Q: The target is the tRNA threonylcarbamoyladenosine biosynthesis protein TsaE from the FCB group.

Target sequence: MIDQVALEKLASRIACRMGPGSRLFLSGDLGSGKSVFARAVLRELGVSGCIPSPSYIVDAVYFVPDLEIHHIDLYRLKGIPDEMEFYGIHAALQSDAAIIVEWAERLDSVILKTGIFVRISFTDNPIMREVEIDDRSLAGN

Starting minibinder: MSSSRIREEIMEEGLEDFDENFEYFLRLVRDGSADDDEGPVTPESVRDSARNLARIVRRIARVLAQ

The two are predicted to dock like this:
Amino acid sequence: MIDQVALEKLASRIACRMGPGSRLFLSGDLGSGKSVFARAVLRELGVSGCIPSPSYIVDAVYFVPDLEIHHIDLYRLKGIPDEMEFYGIHAALQSDAAIIVEWAERLDSVILKTGIFVRISFTDNPIMREVEIDDRSLAGN
Amino acid sequence: MSSSRIREEIMEEGLEDFDENFEYFLRLVRDGSADDDEGPVTPESVRDSARNLARIVRRIARVLAQ
């Protein structure tokens, strides 16, 4: 179990391992800390200024020196045909950008084979979270 | 769901995205304010917001061109 400060430090450590082609998949209930985690990752990768929730853009794009970063939030998607193409989600996932996805469990399982997977859960203590990390970046080694 | 119905639903999503991001952009430019947990308003973040808004408009334009 960890608090918000420790969650942000963990996010920064993971971000230090990210670069072109990196995939970070976040899951957990609403309000669990995915956005806090994602924002900390973006900060460490060099994004400055305010970082709003991408709920109403779905794929927010940031540019830092030598790296394009996508912050994707699938919370509002309804599962209608052509929705993923409208937002360009599959094209982003096929690119060399670094990609952070909130609500990643809404992606097809074939996409969810390689990358860093982080699940953030509530505990009985309201200021503490349980965090599970499954680093599949080297799957197939 | 018909092709016409799908296109209408997608367009409504795009228009909602535009409304929300336009209001957010105006808050940054006019008020210089963002939510506390988002970080400080900077020239870079205003440019990021403008870029996101432009991307939304391009998505909408692609649907209209179909």

A: All structures and binding changes here are computed predictions, not measurements.

Q: The first design is I6M/D17Q/A34V/R55N. Binder D17 and R55 form salt bridges with target R76 and D59, while I6 touches target P81 and D82, and A34 target C50. How does it change affinity?

A: It probably lowers it sharply. Q17 hydrogen-bonds to the target's I57 backbone, M6 loses target D82, and V34 keeps its contact. Both salt bridges vanish with the neutral amides, a plausible cause.

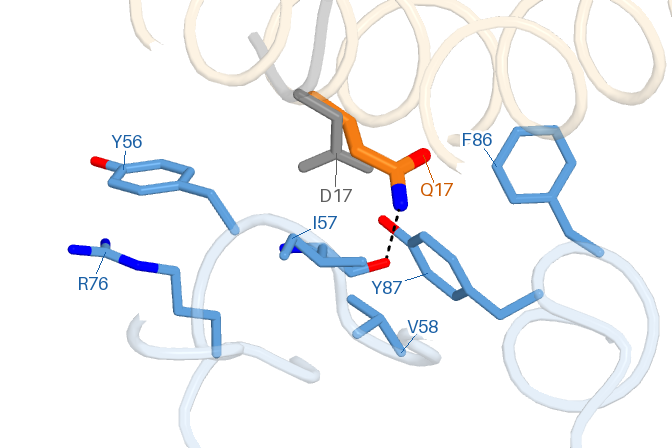
D17Q near target Y56, I57, R76 and Y87, with the old side chain gray, the new one orange and target residues blue. Only one of the repeated predictions is pictured each time, with dashes for its possible hydrogen bonds; the description keeps to bonds found in a majority of the models.

Q: In the binder, D17 pairs with target R76, T42 and S45 lie against target G49, and R62 grazes target F86. What does D17G/T42M/S45L/R62G do to the strength of the complex?

A: It greatly weakens it in the prediction, leaving no reliable pose. Larger side chains may crowd target G49, and glycines tend to loosen helices.

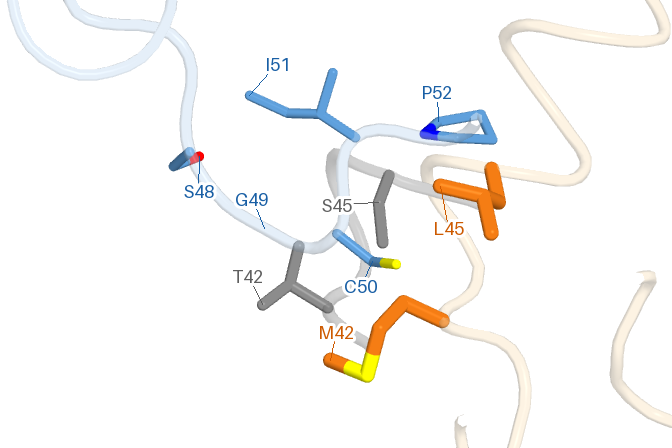
S45L and T42M beside target G49 and C50.

Q: E9Q/I10E/Y24S/R59Y alters residues touching target I80 (E9 lightly, and I10), P52 (Y24), and F86 and Y87 (R59). How does it stack up against the baseline?

A: Far behind on predicted binding, with its placement uncertain. I10E may put a negative charge on a hydrophobic patch beside target E83.

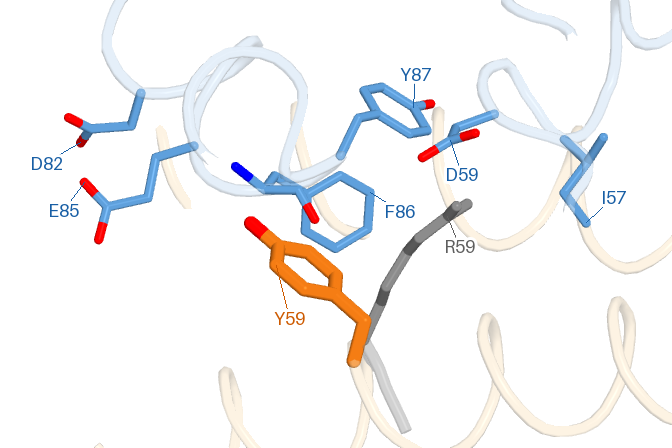
R59Y, laid onto the baseline pose, near target I57, F86 and Y87.

Q: Binder N21 and E38 hydrogen-bond to the backbone of target Y56 and I51, Y24 meets target P52, and V41 brushes target C50. How does N21D/Y24W/E38A/V41K affect affinity?

A: It probably falls steeply, and no dependable pose emerges. Aspartate cannot donate a hydrogen bond as asparagine does, which may contribute.

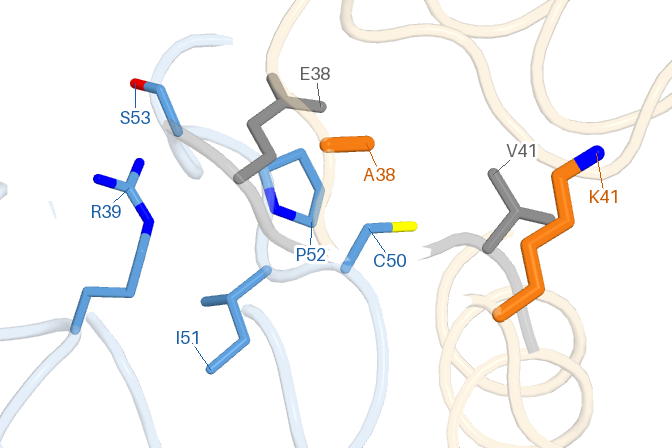
E38A and V41K, laid onto the baseline pose, near target C50, I51 and P52.

Q: What does E13D/P40E/R55M/R59A do to the complex? Binder E13 sits near target E83, P40 bonds to target C50 through the backbone, R55 pairs with target D59, and R59 rests on target F86 and Y87.

A: It is predicted to be much weaker, with no settled arrangement. Losing proline's rigidity and the salt bridge could both matter.

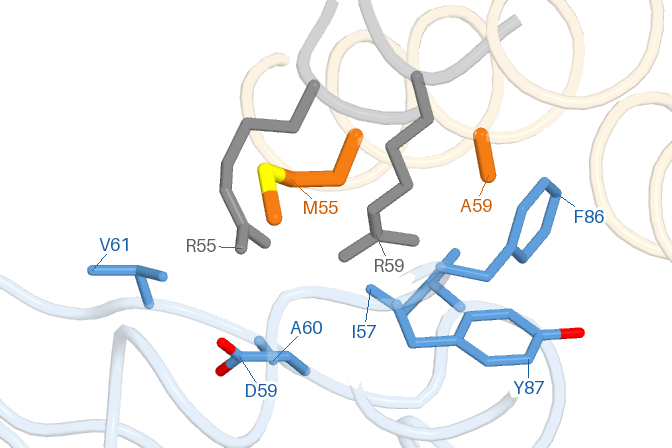
R55M and R59A near target D59, V61, F86 and Y87.

Q: Binder I10 and R59 both contact target F86, E44 skims target S48, and D48 meets target Y62. Where does I10A/E44L/D48E/R59Y stand against the baseline?

A: Far behind in modelled binding, without a trustworthy pose. Alanine may leave the hydrophobic patch uncovered, though four substitutions blur the cause.

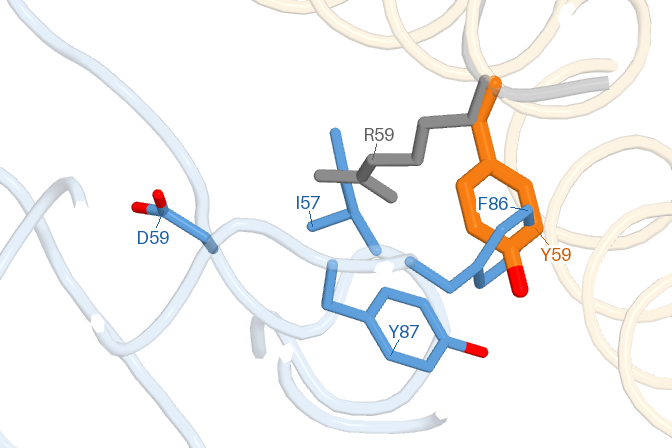
R59Y, laid onto the baseline pose, beside target D59, F86 and Y87.

Q: N21D/D37N/V41I/D48E changes the residues facing target Y56, R39, C50 and Y62, respectively, with D37 forming a salt bridge. What happens to affinity?

A: It probably drops a long way, and the binder's position is unclear. N21D recurs, so that lost hydrogen-bond donor is a suspect.

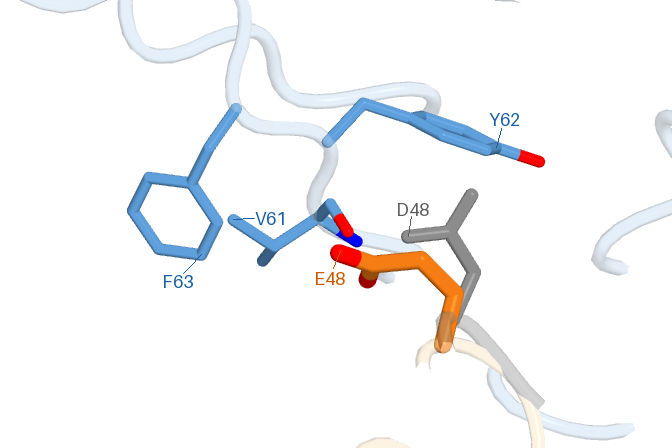
D48E, laid onto the baseline pose, near target V61, Y62 and F63.

Q: Binder E13 hydrogen-bonds to target Y87 but lies near the like charge of target E83, and T42 covers target G49. What does E13H/T42N do to the complex?

A: It weakens it severely in the prediction, yielding no convincing pose. Any relief from repulsion may be outweighed by a poor fit at either position.

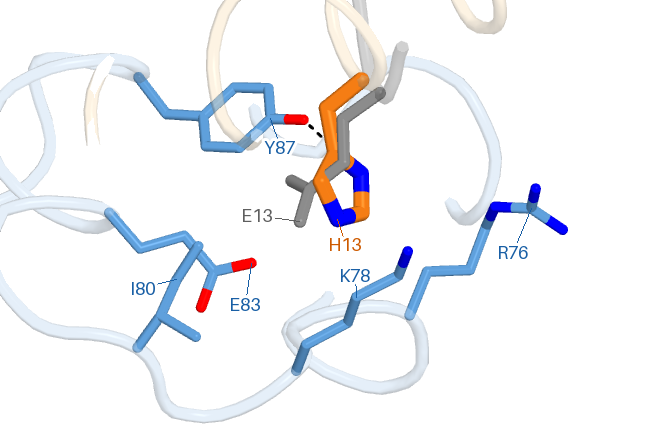
E13H near target K78, E83 and Y87.

Q: Binder T42 lies on target G49, and I56 on target I57. How does T42S/I56L compare with the baseline?

A: Far behind on predicted binding. L56 keeps its contact, but S42 only grazes the target, and binder L28 and A34 lose target C50. Threonine's methyl group may help seat the loop.

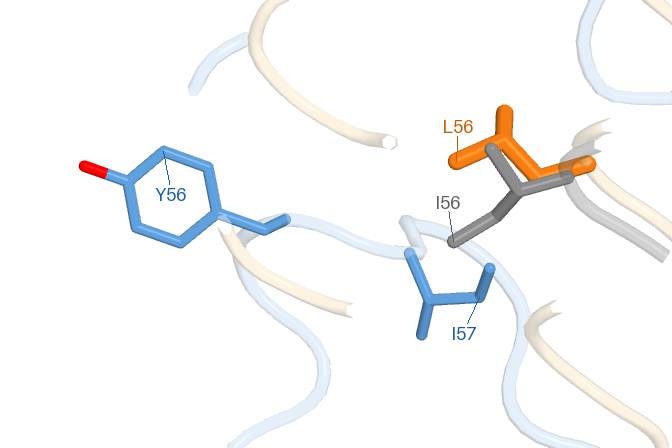
I56L beside target Y56 and I57.

Q: Binder E9 brushes target I80, E13 neighbors target E83, P40 bonds to target C50, and R59 to the target's I57 backbone. How does E9K/E13L/P40T/R59Q change affinity?

A: It probably lowers it greatly, and the pose is unresolved. Leucine cannot hydrogen-bond to target Y87, and threonine may loosen the loop.

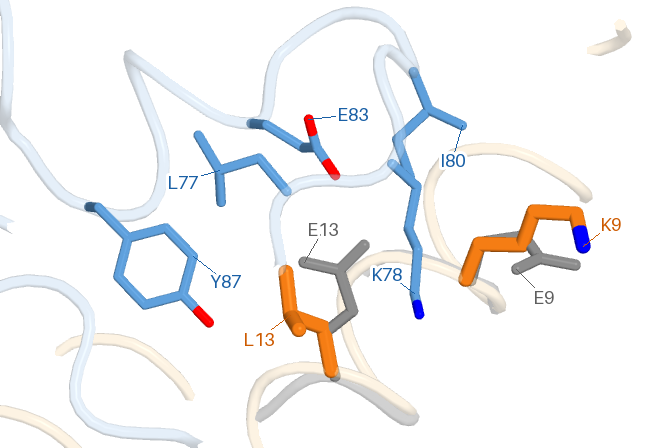
E13L and E9K near target K78, I80, E83 and Y87.

Q: Binder E13 sits against target E83 and Y87, and E20 against target Y56. What does E13Q/E20I do to the complex?

A: It is predicted to strengthen it, and becomes the baseline. Q13 hydrogen-bonds to target E83 and Y87, I20 lies on target Y56, and binder E9 gains a salt bridge with target K78. Glutamine plausibly removes repulsion while keeping glutamate's reach, and isoleucine suits an aromatic ring, but their shares cannot be separated.

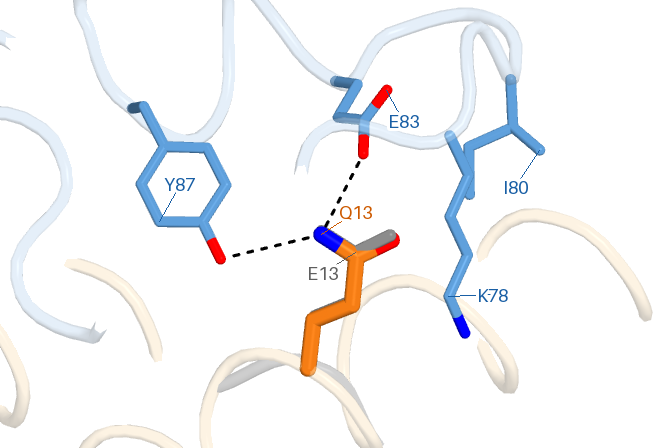
E13Q near target K78, E83 and Y87.

Q: Binder E38 rests on target I51 and P52, while I56 now just skims target Y56. How does E38Y/I56R stack up against the new baseline?

A: Behind it on predicted binding. Y38 keeps the backbone bonds but shifts to target R39 and S53, and R56 pairs with target D59. Binder E9 and E16 lose their salt bridges, suggesting that the first helix pays for these gains.

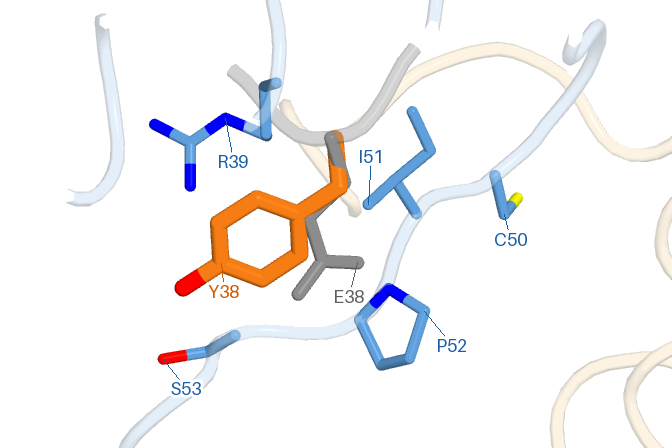
E38Y near target R39, I51, P52 and S53.

Q: Binder E16 pairs with target R76, R51 meets target F63, I56 skims target Y56, and R59 reaches target I57, F86 and Y87. How does E16Y/R51Q/I56A/R59K affect affinity?

A: It probably lowers it. Y16 touches target R76 without a salt bridge, Q51 keeps its contact, A56 has no steady partner, and K59 retains only target F86. Binder D17 and N21 also lose hydrogen bonds, so a thinner polar network may be responsible.

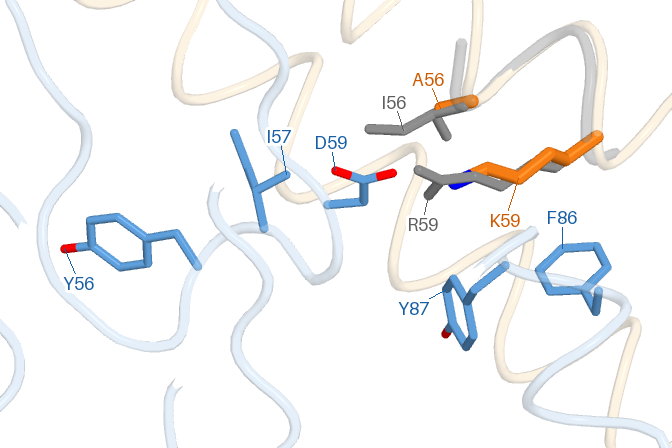
R59K and I56A near target Y56, I57, F86 and Y87.

Q: Binder A34, E38, R55 and R59 contact target C50, I51, D59 and F86, respectively. What does A34L/E38M/R55H/R59S do to the complex?

A: It is modelled as far weaker, with no credible pose. Histidine is shorter than arginine and mostly neutral, so it may serve target D59 poorly.

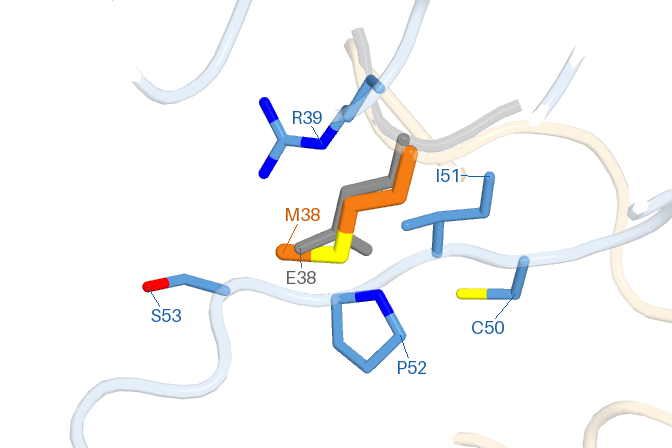
E38M near target R39, I51 and P52.

Q: Binder G14 grazes target F86, D35 has no steady partner, D37 pairs with target R39, and R59 reaches target I57, F86 and Y87. How does G14M/D35P/D37A/R59N compare with the baseline?

A: It comes out ahead on predicted binding and is carried forward. M14 and N59 both lie against target F86 and Y87, A37 meets target P52, and P35 makes no steady contact. Binder R62 also engages target F86. Fuller coverage of the aromatic pair may outweigh the lost salt bridges of binder D37 and E16, though no substitution is tested alone.

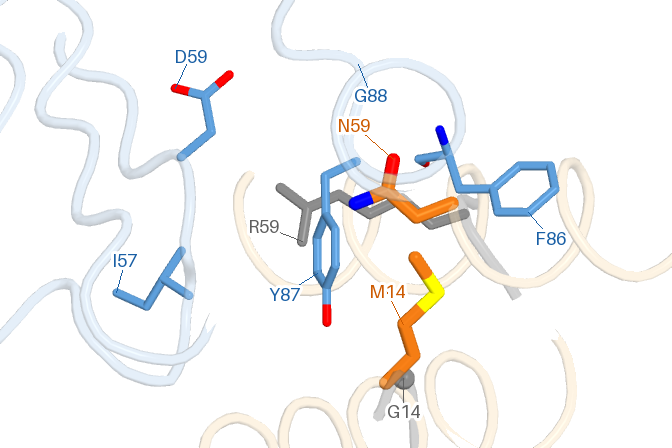
R59N and G14M near target I57, F86 and Y87.

Q: Binder V41 rests on target C50, which L28 only brushes. How does L28M/V41F change affinity?

A: It probably lowers it sharply. M28 has no steady contact and F41 hardly reaches target C50. Binder N52 loses its bond to target V61, and N59 leaves target F86. The bulky ring may displace the second helix.

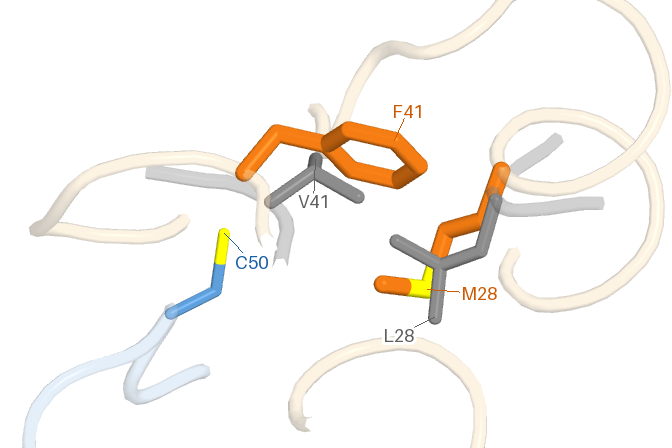
V41F and L28M beside target C50.

Q: Which design is best overall?

A: The one carrying E13Q/E20I and G14M/D35P/D37A/R59N. Its predicted binding is far better than the start's, and its interface is modelled with confidence.

Final sequence: MSSSRIREEIMEQMLEDFDINFEYFLRLVRDGSAPDAEGPVTPESVRDSARNLARIVRNIARVLAQ

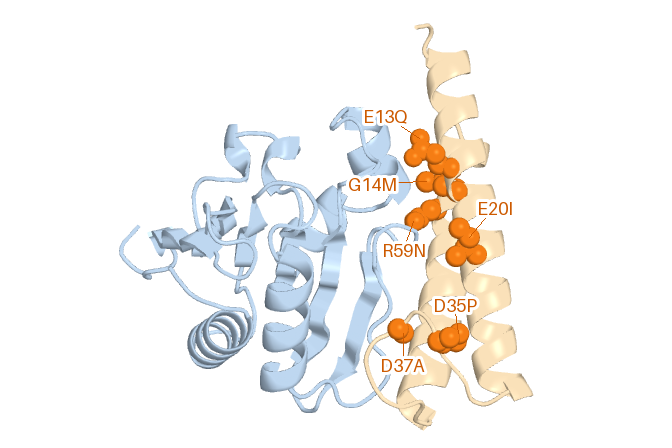
The final complex, with the target pale blue, the binder pale orange and side chains that differ from the start as orange spheres.

Q: What does this target want from a binder?

A: The predictions favor hydrophobic cover for target F86 and Y87 from binder I10, M14 and V63, supported by N59 and R62. Around target Y56, they favor nonpolar I20 and an amide at binder N21. Binder E9 and D17 supply acids for target K78 and R76, while R55 bonds to the target's D59 backbone. Near target E83, neutral glutamine appears to suit binder position 13.

Along target G49 to P52, the predictions favor backbone hydrogen bonds from binder E38 and P40, with compact V41, T42 and S45 close by. They disfavor bulk at those three positions, trimming T42 to serine, an acid at binder 10 or 21, and replacing R55. Every design combines substitutions, so each single-position preference remains an inference.